User: The target is a TRAM domain-containing protein from Verrucomicrobiota: MQRPKVDDQLTLLTDTGKAEALCAEVLDDPAVEDGIILKVLARGSFERGQQCWIEDEDGSKIGATVKGVEPKQTIDTEVTLSAVLPSE

The starting design is a 93-residue minibinder: GKDTYKVTLRAVVDAKKPKGTYPAVDGVPVPKGKRVKVDAKAKAKKKDGKLEFDIEARLPKADELTPGFATVKVLDPKKDLTAKLKIFFFPNN

Predicted structure:
């Protein structure tokens, strides 16, 4: 899967189902080679430590761990994810 | 030519931080199974510390519409209460 970009529309795949997500921020993880930290806006229930997949529009997936969950005043939840991009 | 259909929606943001809230609007008719991004421009009404945008967006024609939601990103808010908007439409699962 290619590095997600801000404003990408993604799917989060969890044990409980799928959630539509908007990528709001992408940062490099300085502690992990090819590591990224994503902030997404998604509807659903998420827990810190939860494992999930991030799927792009091409159907490509990477594994991710939920690092933070912050409820918003809107219908969305702000979810922070850590993931490792595959090398080419 | 493209065939499109019009969607109207109302987004409300905090007037102090209009760019950081990403308001979401439920109950919007979206193409079934598709994600859509559109650019828009609108002028807000300021009321009770909030900016209220009445937005018209055009989406690609679809054979089937389903209830979905929209996330509104406010870009370049100006003192005259106009702003550029980027709107992300999602189907409900």
């Amino acid at each position: 899967m290619q590095r997600p970009k801000v404003d990408d529309q993604l799917t989060l795949l969890t044990d409980t189902g799928k959630a539509e997500a908007l990528c709001a921020e992408v940062l490099d993880d300085p502690a992990v080679e090819d590591g990224i930290i994503l902030k997404v806006l998604a509807r659903g229930s998420f827990e810190r430590g939860q494992q999930c997949w991030i799927e792009d529009e091409d159907g490509s997936k990477i594994g991710a761990t939920v690092k933070g969950v912050e409820p918003k005043q809107t219908i969305d939840t702000e979810v922070t994810l850590s993931a490792v991009l595959p090398s080419e | 030519g493209k065939d499109t259909y019009k969607v109207t929606l109302r987004a409300v943001v905090d007037a102090k931080k209009p760019k950081g809230t990403y308001p979401a609007v439920d109950g919007v008719p979206v193409p079934k199974g598709k994600r859509v991004k559109v650019d828009a421009k609108a002028k807000a009404k300021k009321k009770d510390g909030k900016l209220e945008f009445d937005i018209e967006a055009r989406l690609p024609k679809a054979d089937e519409l389903t209830p979905g939601f929209a996330t509104v990103k406010v870009l370049d808010p100006k003192k005259d209460l106009t702003a550029k908007l980027k709107i992300f439409f999602f189907p409900n699962n």

Where do they meet?

Model: Every structure and effect described here is computed, not measured. The site lies mostly on target strands, where hydrophobic L22 and L41 sit among polar D7, Q9, E20 and R43, with a loop contributing I75 and D76. Binder Y22, T71, F88 and F90 gather around target L22, while binder D26, R35 and K73 form salt bridges with target R43, E20 and D7, respectively.

User: What's the predicted binding outcome of K86Y?

Model: A large reduction. K86, on binder strand 6, only grazes target D7, yet the mutant has no reliable placement on the target. Losing a positive charge near D7 or adding a bulky ring may matter, but so faint a contact explains little.

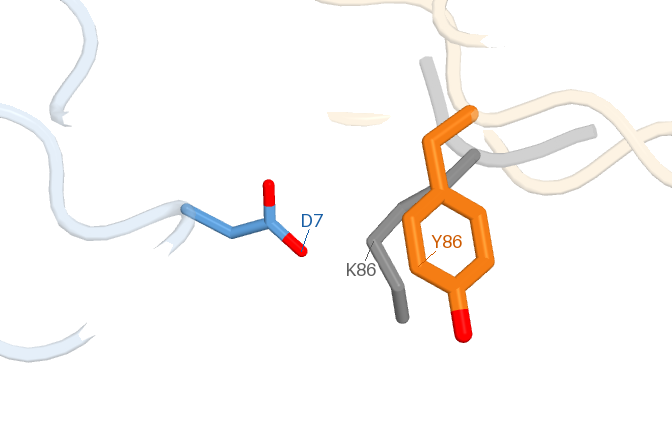
Binder mutation K86Y beside target D7, with the old side chain gray, the new one orange and the target blue. Throughout, dashed lines are the polar contacts of just the one model drawn; the text goes by what most predictions agree on, which may be fewer bonds.

User: Evaluate F69Y+K73I: is it predicted to be a better binder, a worse one, or equivalent?

Model: A far worse binder, with no dependable modelled complex. On binder strand 5, F69 originally rests against target E20 and R43, and K73 pairs with target D7. Isoleucine cannot keep that salt bridge, and tyrosine adds a hydroxyl that needs room. Either could be responsible.

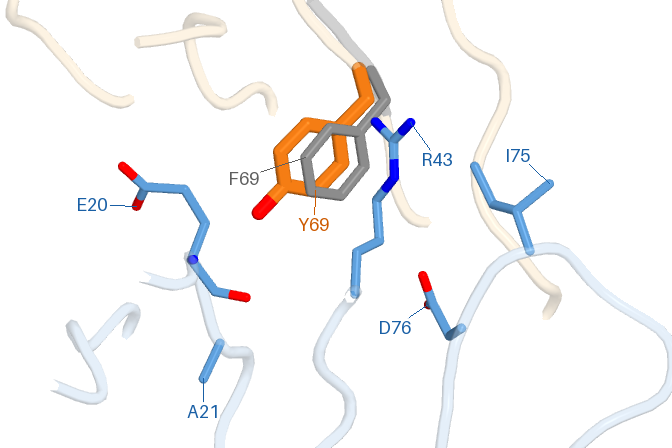
F69Y overlaid on the earlier design's pose, near target E20, R43 and I75.

User: Does the T71F mutant gain or lose predicted affinity compared with the running best?

Model: It gains predicted affinity and replaces the start as the running best. T71, on binder strand 5, touches only target L22, whereas phenylalanine also reaches L41 and D76. The ring probably covers this hydrophobic patch more fully than small, polar threonine. Elsewhere, binder Y22 gains a hydrogen bond to target D7 and binder F69 meets target I75, although binder K37 loses its hydrogen bond to the D7 backbone.

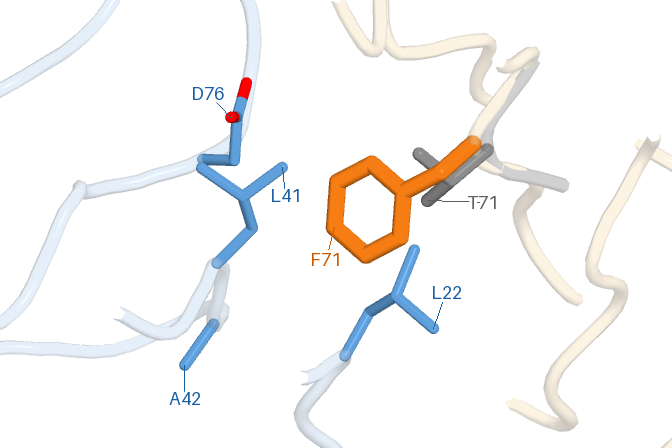
T71F among target L22, L41, A42 and D76.

User: Is modelled binding enhanced by P23V+K79A?

Model: No, it is predicted to be greatly diminished. Neither binder loop residue has a steady target contact beforehand, and the mutant cannot be placed with confidence. The contacts offer no explanation, though proline may help shape the stretch between binder Y22 and A24.

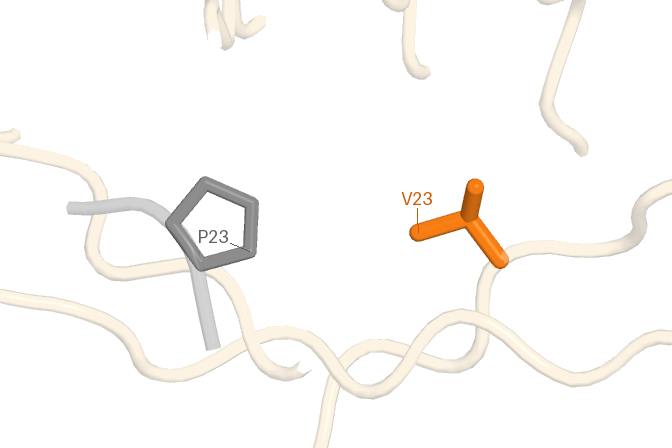
P23V overlaid on the earlier design's pose, with no target residue close enough to draw.

User: Following K41E+D63E, how does the binder compare with the running best?

Model: It is predicted to bind better, so both mutations are carried forward with T71F. Binder position 41, on strand 3, reverses its charge, while loop position 63 gets a longer acidic side chain. Neither steadily touches the target before or after. Binder A24 gains a contact with target D76, but the cause is unclear, and neither mutation can be credited alone.

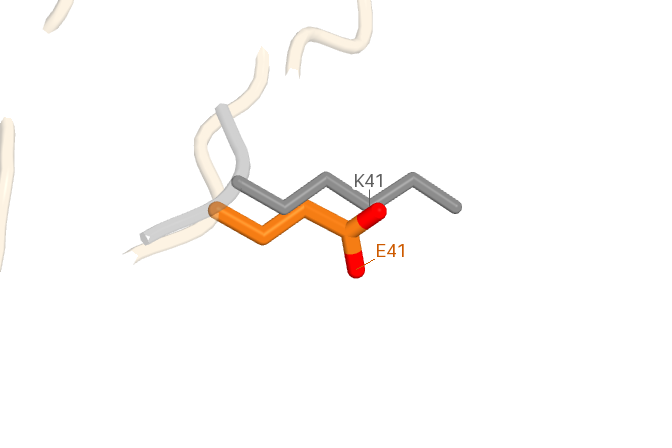
K41E, with no target residue close enough to draw.

User: What outcome would you anticipate for A24L+D26P?

Model: A steep decline in predicted binding. On binder strand 2, leucine keeps alanine's contacts with target I75 and D76 and adds R43. Proline still touches I75 but gives up aspartate's salt bridge to R43, and binder F69 loses its contact with I75. The missing charge pair, proline's poor fit in strands and crowding by leucine are all plausible causes.

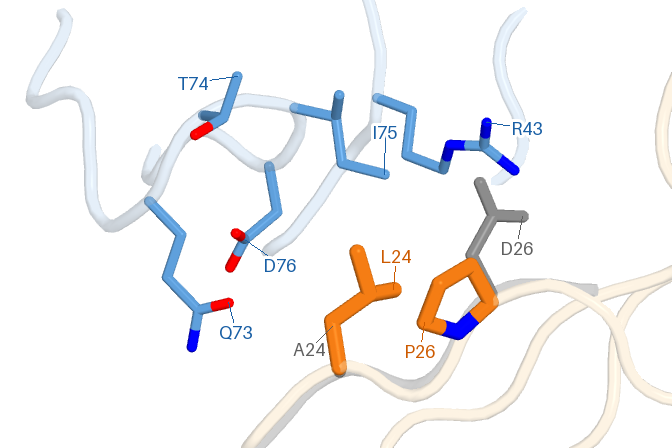
A24L+D26P beside target R43, I75 and D76.

User: What's the predicted binding outcome of V25L?

Model: A reduction. Both side chains at this strand 2 position only brush target I75, and binder P91 gains a contact with target E20, so the contacts do not explain it. Valine's stronger preference for strands may help support its binder neighbours A24 and D26.

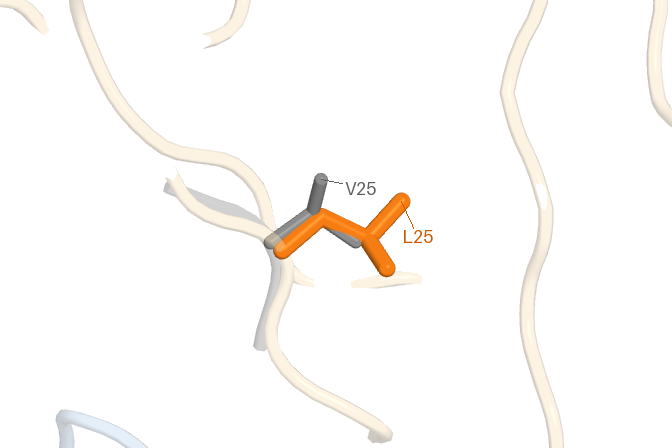
V25L, with no target residue near enough to show.

User: Evaluate E52V+F71V: better, worse or equivalent?

Model: A far worse binder in the prediction. Binder position 52, on strand 4, has no steady target contact either way. At binder position 71, valine barely reaches target L22 and loses L41 and D76. Binder Y22 also loses target D7 and A24, and the binder's own A24 loses target D76. This fits a need for the large ring, though E52V may contribute.

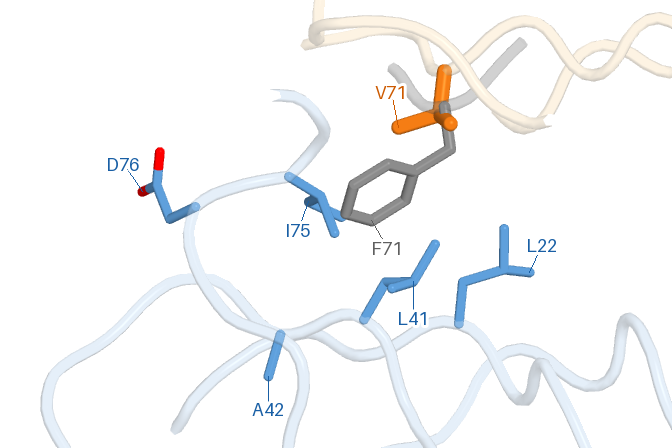
F71V facing target L22, L41 and D76.

User: Does the N92Y mutant gain or lose predicted affinity?

Model: It loses a great deal of predicted affinity. Binder loop residue N92 hydrogen-bonds to target R43, while tyrosine merely lies against it. Binder N93 gains a contact with target K18, but binder F69 loses target I75. The arginine seems better served here by a compact hydrogen-bond acceptor than by a ring.

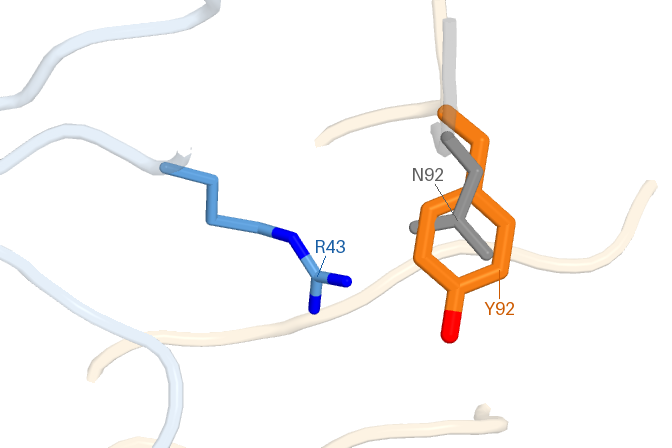
N92Y next to target R43.

User: Is modelled binding enhanced by V36S+F88Y?

Model: No, predicted binding is essentially unaltered, and neither mutation is kept. On binder strand 3, V36 only skims target Q9, whereas S36 makes a backbone hydrogen bond to it. On strand 6, Y88 preserves the ring's contacts with target D7, Q9 and L22 and adds a hydrogen bond to D7. Binder R35 also pairs with target E57, and binder P91 meets target E20. The new polar contacts may only repay the cost of displacing water.

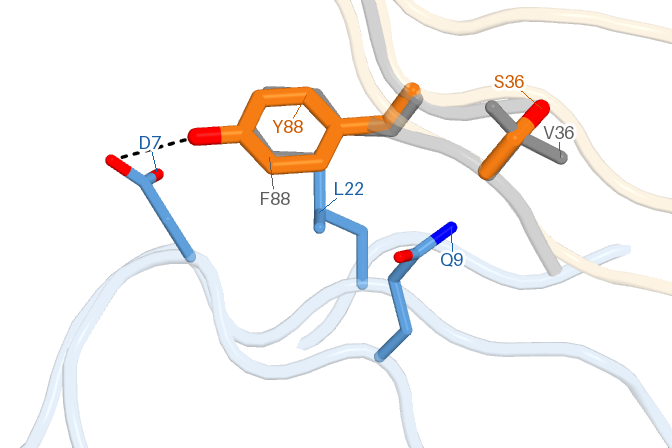
V36S+F88Y with target D7, Q9 and L22.

User: Following F90V, how does the binder compare with the running best?

Model: It is predicted to bind worse. F90, on binder strand 6, spans target Q9, E20, A21 and L22, while valine reaches only E20. Valine is hydrophobic and suits strands, so the likely shortfall is its size.

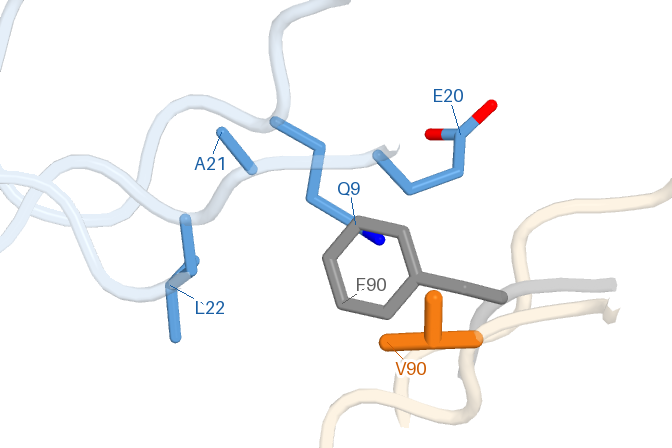
F90V against target Q9, E20, A21 and L22.

User: What would you anticipate from F88M+N93Q?

Model: A large decline in predicted binding. Methionine at binder position 88 keeps target Q9 and L22 but loses D7. The binder's terminal N93 has no steady contact in the running best, and glutamine scarcely reaches target E20. Binder P91 gains target E20, while binder A24 loses target D76. A flexible chain may substitute poorly for a flat ring, although F88M is not isolated here.

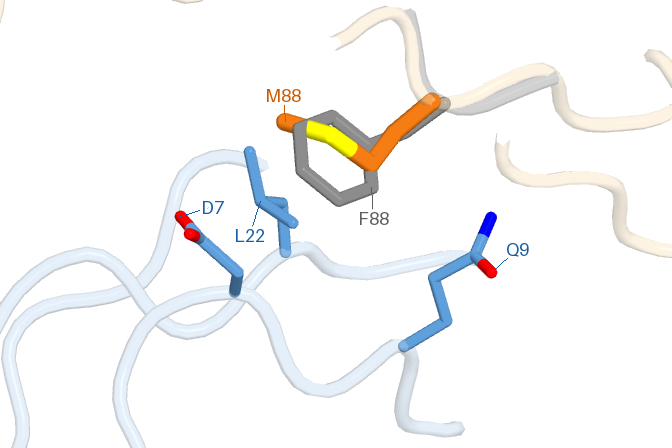
F88M near target D7, Q9 and L22.

User: What's the predicted binding outcome of K86L+N92V?

Model: A reduction. Leucine at binder position 86 grazes target D7 much as lysine does, but without the charge. Valine at binder position 92 loses the hydrogen bond to target R43 and hardly touches it. That agrees with N92Y in suggesting that the bond matters, though K86L may share the cost.

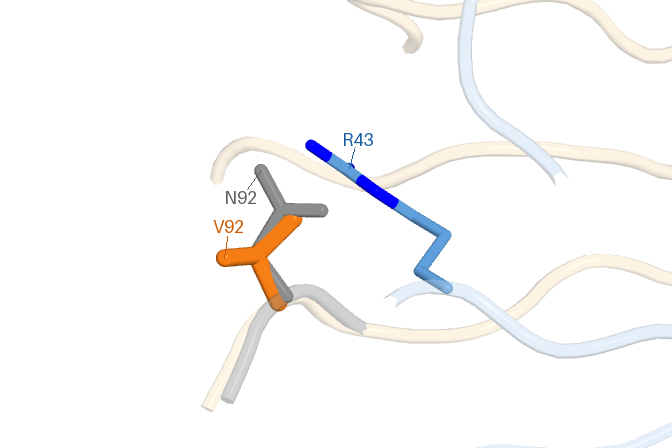
N92V beside target R43.

User: Evaluate A24I: better, worse or equivalent?

Model: A far worse binder by prediction. Binder A24 sits against target I75 and D76, and with isoleucine no convincing complex emerges. A branched side chain probably crowds this target loop, which would also fit the result for A24L+D26P.

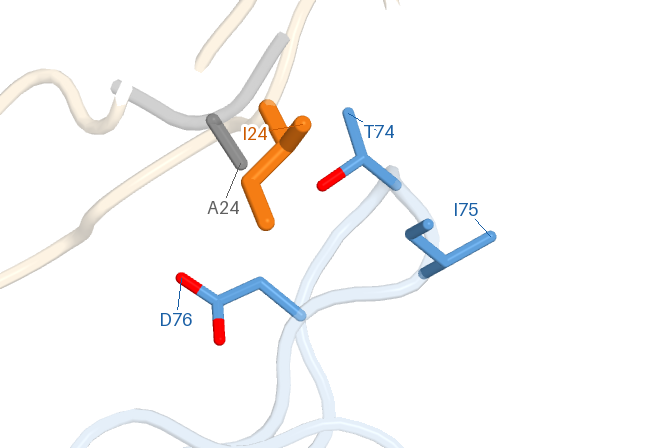
A24I by target T74, I75 and D76.

User: Does the F88H+F89S mutant gain or lose predicted affinity?

Model: Its predicted affinity falls sharply, and its placement becomes uncertain. In the running best, binder F88 covers target D7, Q9 and L22, while F89 makes a backbone hydrogen bond to Q9. Histidine is more polar and may suit L22 poorly. Serine could still make a backbone bond, but may destabilize strand 6. The two effects cannot be separated.

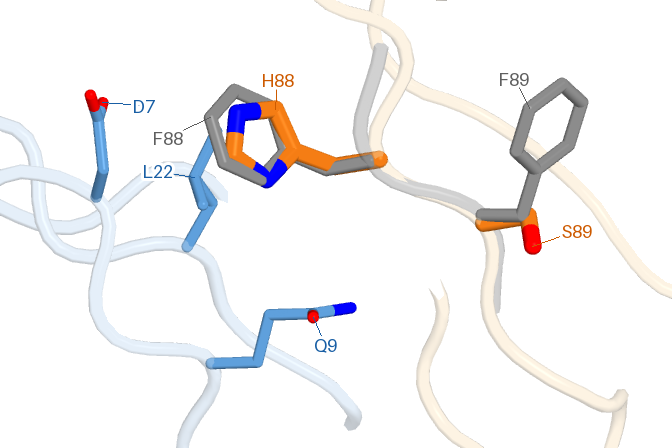
F88H+F89S with target D7, Q9 and L22.

User: Is modelled binding enhanced by F88K?

Model: No, it is predicted to be greatly diminished, with no reliable bound arrangement. Lysine could in principle pair with target D7, but it lacks the broad nonpolar face that binder F88 lays over target Q9 and L22. That face appears to matter more than a complementary charge.

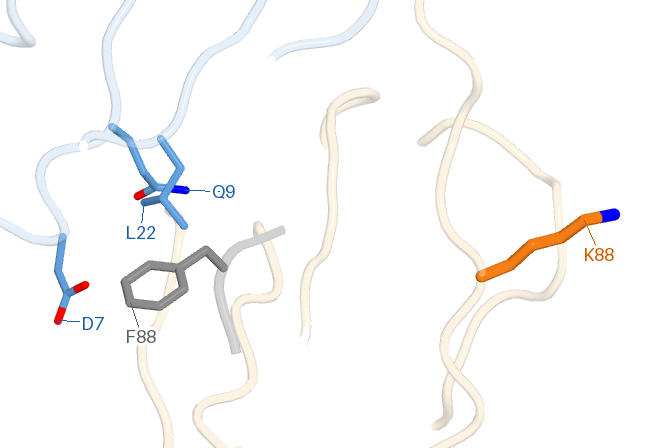
F88K overlaid on the earlier design's pose, near target D7, Q9 and L22.

User: Which design is best overall?

Model: The one carrying K41E+D63E+T71F, which has a confidently modelled interface and is predicted to bind far better than the start: GKDTYKVTLRAVVDAKKPKGTYPAVDGVPVPKGKRVKVDAEAKAKKKDGKLEFDIEARLPKAEELTPGFAFVKVLDPKKDLTAKLKIFFFPNN

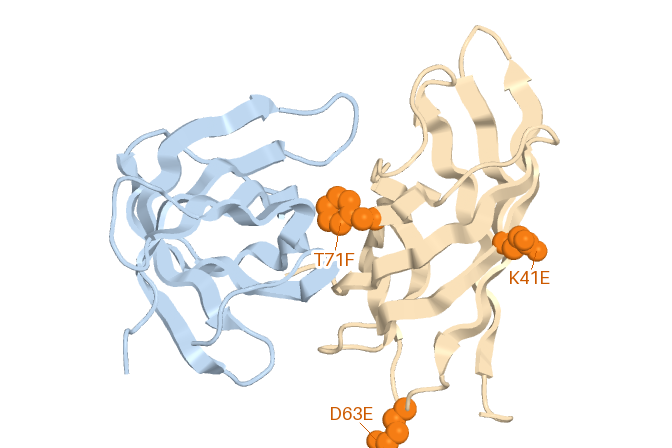
The whole final complex, with the target pale blue, the binder pale orange and the side chains of K41E+D63E+T71F as orange spheres.

User: What does this target want from a binder?

Model: The predictions favor an aromatic cluster around target L22, made of binder Y22, F71, F88 and F90. Tyrosine appears tolerated at binder position 88, at least alongside V36S. Around that cluster, the favored design keeps polar partners: binder D26 and N92 for target R43, binder K73 for target D7, and binder R35 for target E20. Binder F69 also lies against E20 and R43, and the F89 backbone bonds to target Q9. Binder position 24 does best as small alanine against target I75 and D76.

The predictions argue against shrinking the binder's rings at 71 and 90, putting flexible or charged side chains at 88, enlarging 24, or removing the partners of target R43, although some of that evidence comes from paired mutations. They also favor keeping binder V25 and K86, so a residue with little target contact is not necessarily free to change.